A nanobody against a bacterial PilT protein domain protein

A helical phenylalanine is the landmark of this site on the target, a bacterial PilT protein domain protein. Around it lie loop residues and helices carrying both hydrophobic and charged side chains. Nothing was measured: every structure and outcome here came from a structure prediction model.

Target sequence: MSVEAFFDTNVLVYCFEPREPAKQKRALEMIDRALREGTGIVSTQVVQEFLNLATRKFAHAFTGNDLRAFLDSVLAPLCQVFPDANLFRSALEVKDETGYSFYDSLIVAGALRAGCVRLYSEDLQDGRTIRGLRIENPFLV

Starting nanobody (VHH), 115 residues: EVQLVESGGGLVQAGESLRLSCAASGSTSRILEMGWYRQPPGKQREGVAAIIKWGGTSYAESVKGRFAISKANAKNTVYLQMNSLRPEDTAVYYCKVLSGDTDYWGQGTQVTVSS

This is the structural model for those sequences.
Amino acid sequence: MSVEAFFDTNVLVYCFEPREPAKQKRALEMIDRALREGTGIVSTQVVQEFLNLATRKFAHAFTGNDLRAFLDSVLAPLCQVFPDANLFRSALEVKDETGYSFYDSLIVAGALRAGCVRLYSEDLQDGRTIRGLRIENPFLV
Amino acid sequence: EVQLVESGGGLVQAGESLRLSCAASGSTSRILEMGWYRQPPGKQREGVAAIIKWGGTSYAESVKGRFAISKANAKNTVYLQMNSLRPEDTAVYYCKVLSGDTDYWGQGTQVTVSS
């Protein structure tokens, strides 16, 4: 059985970063593949973080209804993890185990709950494994 | 295999406008980004504008506010509306398409802006 990958927010952000063309190209391909093949997912936290960044820091990249279209065509289809009390309890356990910040621990908890084997993130510790979840920086050469 | 057909270049006077178009055909289901580069006389090719599959645009600082990129998804066609043209916009303009992990380039179209 193939196991799904979880994307941290920075992977989505690189889709819109032309000043990092190699990372942008990699991010575009990863997200396109996830949408075509159903092999990658995000959580509501990732959607919220992305939308906050998109509306504040790169609003110039979206005109008219483009951000709403991106939500409908990319973020919503990928979003498979929704918060509840058990997710927050899992995040606190991850925080105790790892020493990560609460929001980083919540990313990890979401990936674990979804049964992902990989968590793609540039900001977390590449190569670390937490309860079978491997954290991987997809932008390393 | 993606084939690109560019059109819309020419000679104009400063302050005028041109609209470039680039139609993609062939294996187009994996197109992730479409954009425009230019090569001014005696200079290296530089990025002008790009649009990604899901919306979202980027522009070189020198063209922001004057150029607008757009696409017609049903036709796999990207457009570059170039307003308030200046002599320094003179260049060969190239369409670029990223399909999957491969970049495809058009043959280039000359834009010349006289003062």

Numbering runs sequentially along each chain rather than by an antibody scheme. In the starting model, binder CDR1 lay against target L28, E29 and D32, CDR2 spanned a hydrophobic surface from target F16 to V74, and CDR3 met target K25. Each variant was made from, and compared with, the best design so far, called the incumbent.

1. L32I with W54G on the target: probable impairment, and a large one. Binder L32, in CDR1, had rested on target L28, E29 and D32, while W54, in CDR2, had covered target L28, I31, D32, L35, F70 and V74. The variant could not be placed with confidence. Removing an indole from so broad a hydrophobic patch was the likelier cause, although the shifted branch at position 32 may have contributed. Both mutations were dropped.

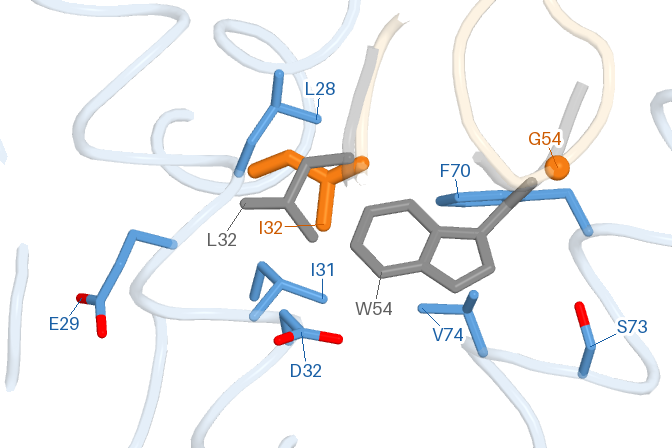
Binder W54G and L32I laid onto the earlier pose near target L28, I31, D32, F70 and V74, with old side chains gray, new ones orange and target residues blue. The close-ups each come from a single predicted structure, whose polar contacts are dashed; the text goes by what most predictions agree on, which may be fewer bonds.

2. K53V with G55D, both in CDR2. Predicted outcome: a large loss of affinity. Binder K53 had formed a salt bridge with target D32, and G55 had grazed target F16, F62 and D66. No reliable pose emerged. Valine cannot pair with a carboxylate, and aspartate would have brought negative charge close to target D66, so either could have been responsible. The incumbent stood.

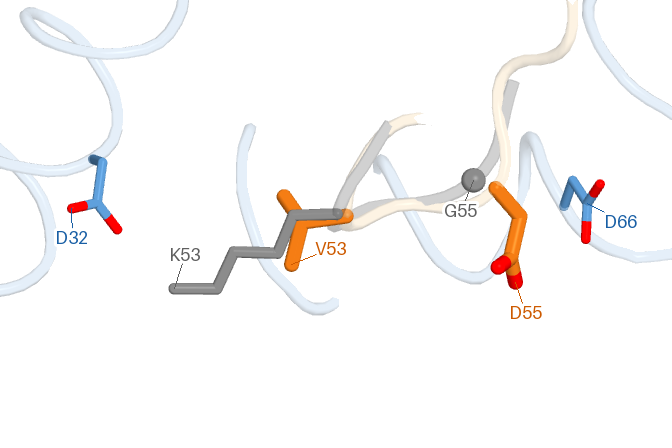
Binder G55D and K53V laid onto the earlier pose, with target D32 and D66.

3. Introduced into this binder, D101S was predicted to be neutral for binding. This CDR3 position made a backbone hydrogen bond to target K25 with either side chain, which suggested that the carboxylate was dispensable. Elsewhere, binder E33 gained a hydrogen bond to target Q24, and binder W54 lost its packing on target L28. The mutation was not kept.

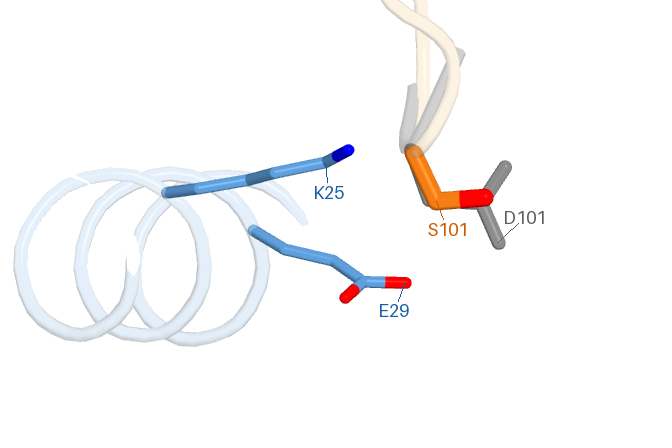
Binder D101S beside target K25 and E29.

4. Relative to the incumbent, G56S with T57K made the predicted interaction stronger. In CDR2, binder G56 had only skimmed target F16, A61, F62 and D66, whereas serine packed against F16. Binder T57 had shared a main-chain hydrogen bond with target A61, and lysine merely brushed that residue. Better contact with the phenylalanine may have outweighed the lost bond, but the two mutations were not separated. Both were carried forward.

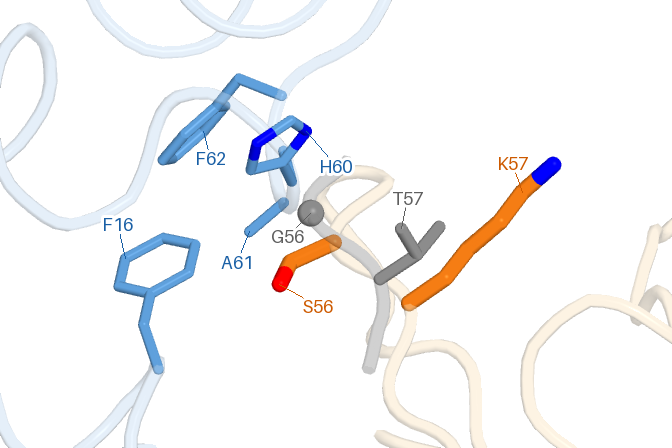
Binder G56S and T57K near target F16, H60, A61 and F62.

5. L32N on the target: probable impairment. The binder's CDR1 leucine had lain across target L28, E29 and D32, and asparagine kept only L28. Even beside two acids, a hydrophobic side chain seemed the better fit, presumably because it could cover their carbon stems along with the target leucine. L32 was retained.

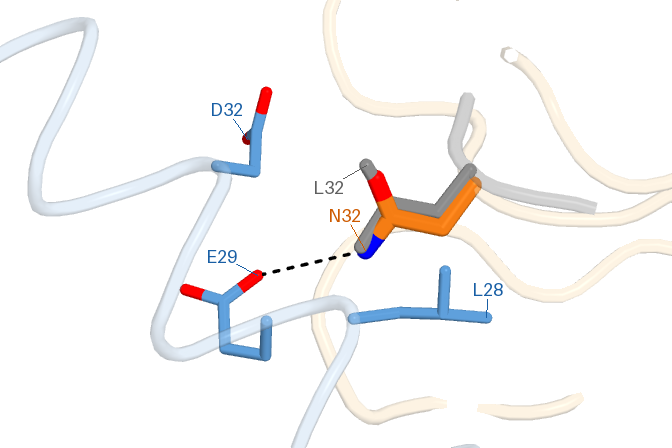
Binder L32N against target L28, E29 and D32.

6. S56R in CDR2 with D101S in CDR3. Predicted outcome: a large loss of affinity. Binder R56 still packed on target F16, and added a hydrogen bond to its backbone and packing on target A61. S101 preserved the backbone bond to target K25. These contacts did not explain the loss. Since D101S had been neutral in the starting design, suspicion fell on arginine, whose charge may have been costly to bury beside an aromatic ring. Neither was kept.

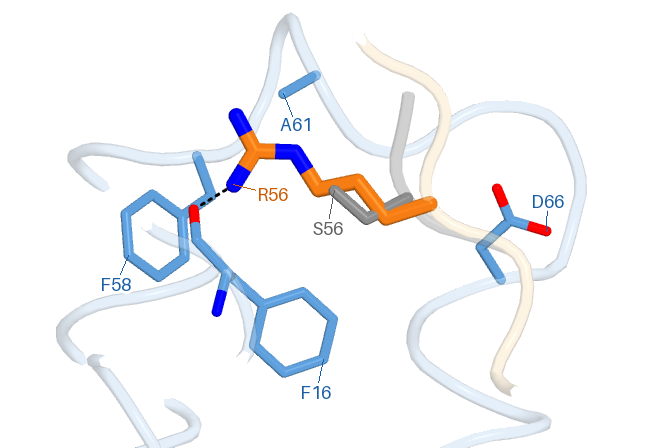
Binder S56R among target F16, F58, A61 and D66.

7. Introduced together into CDR2, K53H and S56A were a major predicted setback for binding. Binder K53 had paired with target D32 and S56 had packed on target F16, but the variant's placement was uncertain. Histidine is shorter than lysine and mostly uncharged at neutral pH, making it a poor salt-bridge partner. This echoed the variant containing K53V, though a second mutation again clouded the attribution. The incumbent was unchanged.

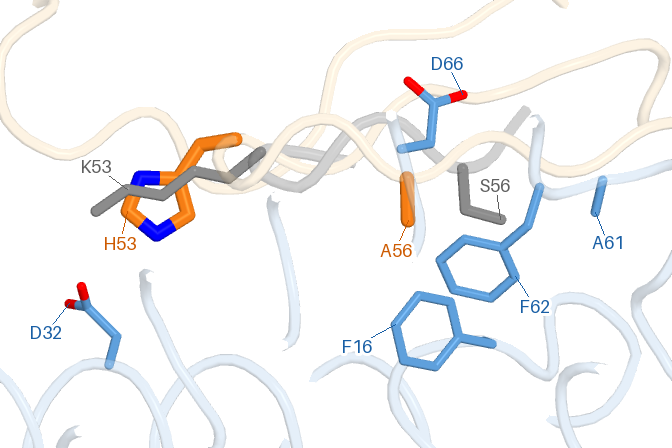
Binder S56A and K53H with target F16, D32, A61, F62 and D66.

8. Relative to the incumbent, D103W made the modelled interaction much weaker. The binder's CDR3 aspartate had formed a salt bridge with target K25, which tryptophan scarcely reached. The lysine apparently needed a countercharge here, in contrast to position 101, where the bond ran through the backbone. D103 stayed.

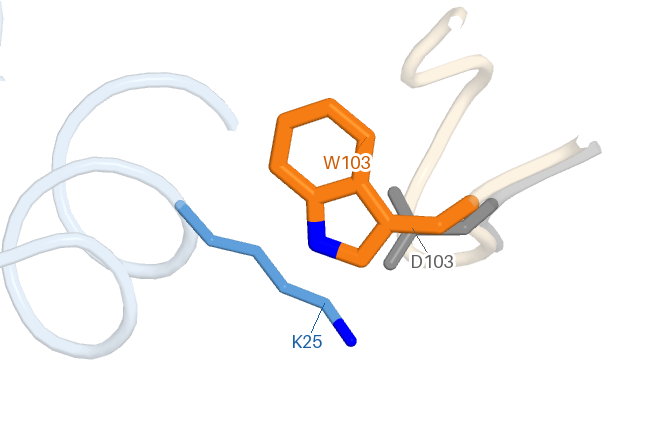
Binder D103W beside target K25.

9. R30W with G100A on the target: probable severe impairment. In the incumbent, binder R30 in CDR1 had formed a salt bridge with target E29 and packed on target R36 despite their like charges. Binder G100, in CDR3, had lightly touched E29. The model found no convincing arrangement for the variant. Losing the ion pair or adding a methyl group to the CDR3 loop could each have mattered, and both mutations were discarded.

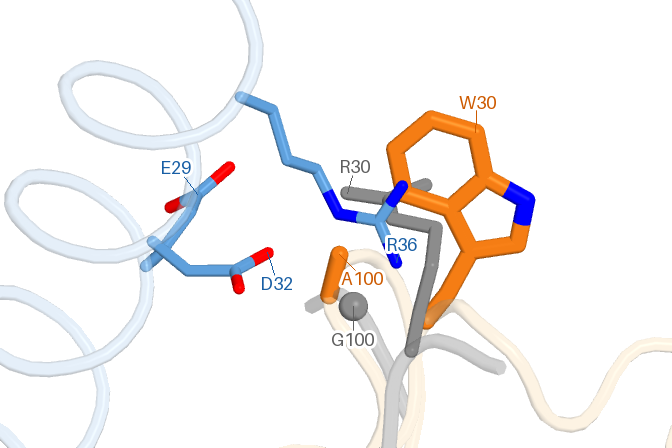
Binder R30W and G100A near target E29, D32 and R36.

10. S56W, in CDR2. Predicted outcome: a gain of affinity. Where the binder's serine had packed only on target F16, tryptophan packed on F16, P18 and F62 and made a hydrogen bond to the backbone of target A61. An indole suits such a surface, offering a broad face to phenylalanine and proline rings and an NH to a carbonyl. Bulk alone was therefore unlikely to have been the trouble with arginine here. This variant became the incumbent.

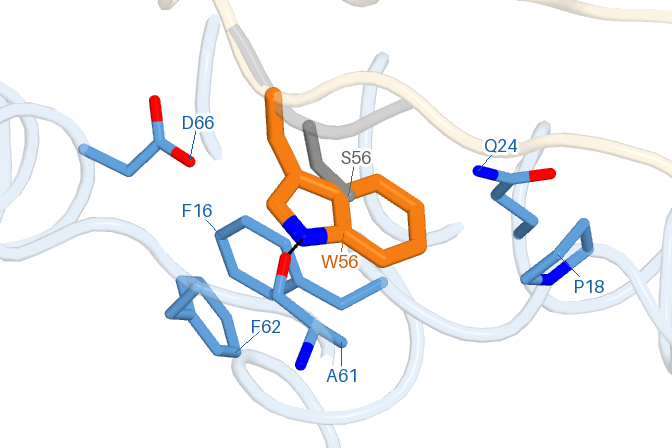
Binder S56W among target F16, P18, Q24, A61, F62 and D66.

11. Introduced into this binder, E33L with G100K was expected to set binding back sharply. Binder E33, in CDR1, had made only glancing contact with target Q24 and L28, as had G100, in CDR3, with target E29. The variant had no dependable pose, and such faint contacts did not account for that. A second loss involving G100 hinted that the loop needed glycine, but E33L could not be excluded. Neither went forward.

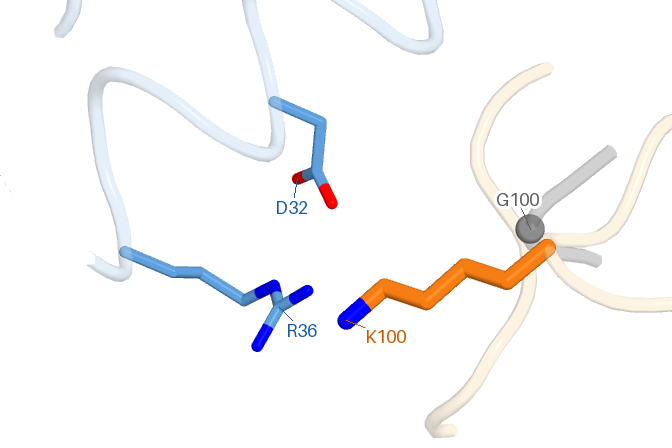
Binder G100K with target D32 and R36.

12. Relative to the incumbent, I52L weakened the predicted interaction. Both isomers packed on target F16 and L28 from CDR2. However, binder R30 lost its salt bridge with target E29, and binder W54 lost contact with target L35. Moving the branch point may have altered how the loops sat on the target, so equal hydrophobicity seemed insufficient. I52 was retained.

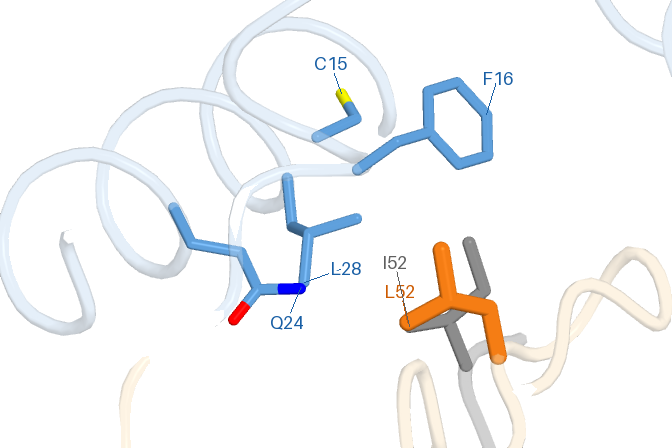
Binder I52L near target C15, F16, Q24 and L28.

13. G55V with D101N on the target: probable heavy impairment. Binder G55, in CDR2, had just reached target D66, and D101, in CDR3, had made its backbone bond to target K25. The variant's position could not be trusted. Because position 101 had tolerated serine, valine was the stronger suspect. As with aspartate earlier, a side chain at 55 may have crowded the target or strained the turn. The incumbent held.

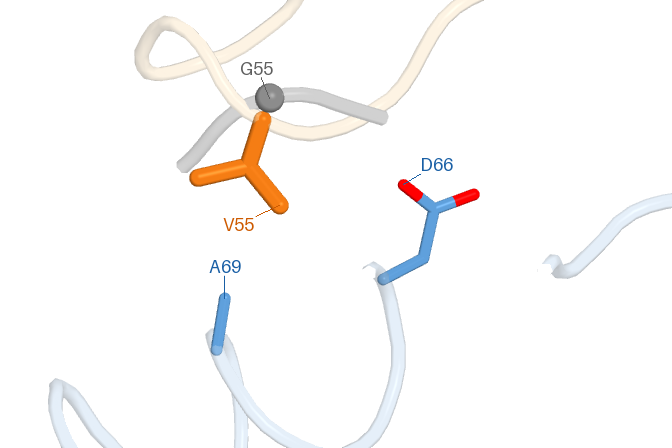
Binder G55V laid onto the earlier pose, with target D66 and A69.

14. G100I, in CDR3. Predicted outcome: a large loss of affinity. The binder's glycine had hardly met target E29, yet replacing it alone left no credible pose. With the losses involving alanine and lysine, this suggested that the loop needed glycine's backbone freedom or lacked room for a side chain. G100 stayed.

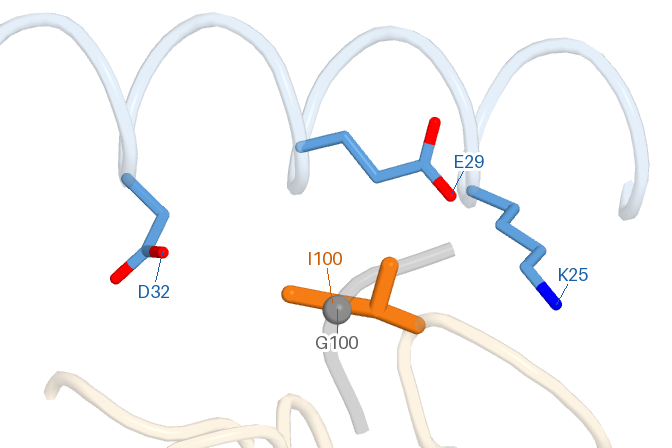
Binder G100I near target K25, E29 and D32.

15. Introduced into this binder, E33Y with L98I was a predicted improvement for binding. In CDR1, binder Y33 packed on target Q24, which glutamate had only grazed. In CDR3, binder I98 packed on target K25 as leucine had. The tyrosine ring supplied the visible new packing, but neither mutation was tried alone, so the gain belonged to the pair. Both were kept.

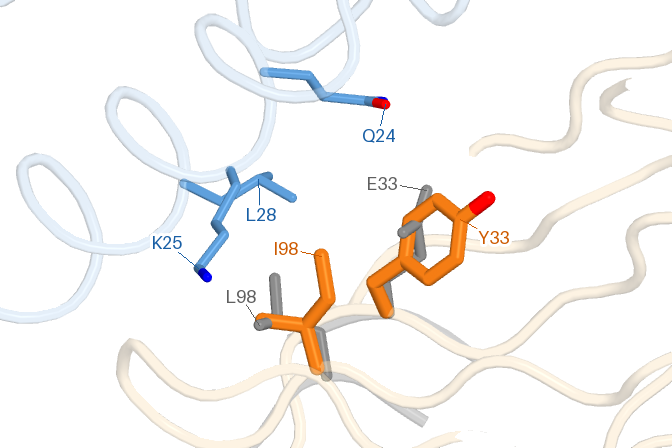
Binder E33Y and L98I with target Q24, K25 and L28.

This last variant was the best overall, carrying E33Y, G56W (by way of serine), T57K and L98I. It was predicted to bind far better than the starting design, and its interface was modelled with confidence.

Final sequence: EVQLVESGGGLVQAGESLRLSCAASGSTSRILYMGWYRQPPGKQREGVAAIIKWGWKSYAESVKGRFAISKANAKNTVYLQMNSLRPEDTAVYYCKVISGDTDYWGQGTQVTVSS

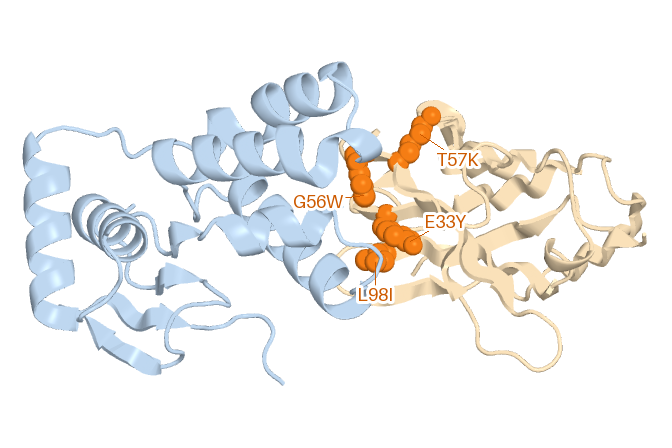
The final complex, with the target pale blue, the binder pale orange and side chains that differ from the start as orange spheres.

The predictions favored a hydrophobic center built on binder CDR2: tryptophan at 54 over target L28, I31, L35, F70 and V74, tryptophan at 56 against target F16, P18 and F62, and isoleucine at 52 on target F16 and L28. Binder L32 extended that surface, while Y33 on target Q24 and I98 on target K25 were favored as a pair. Around this center, the models preferred opposite charges, with binder D103 facing target K25 and, on less direct evidence, binder K53 facing target D32. Binder R30 was also best left in place, though it never changed alone, whereas position 101 accepted serine. The predictions argued against asparagine at binder position 32, leucine at 52, probably arginine at 56, and replacing the glycine at 100 or, less certainly, at 55.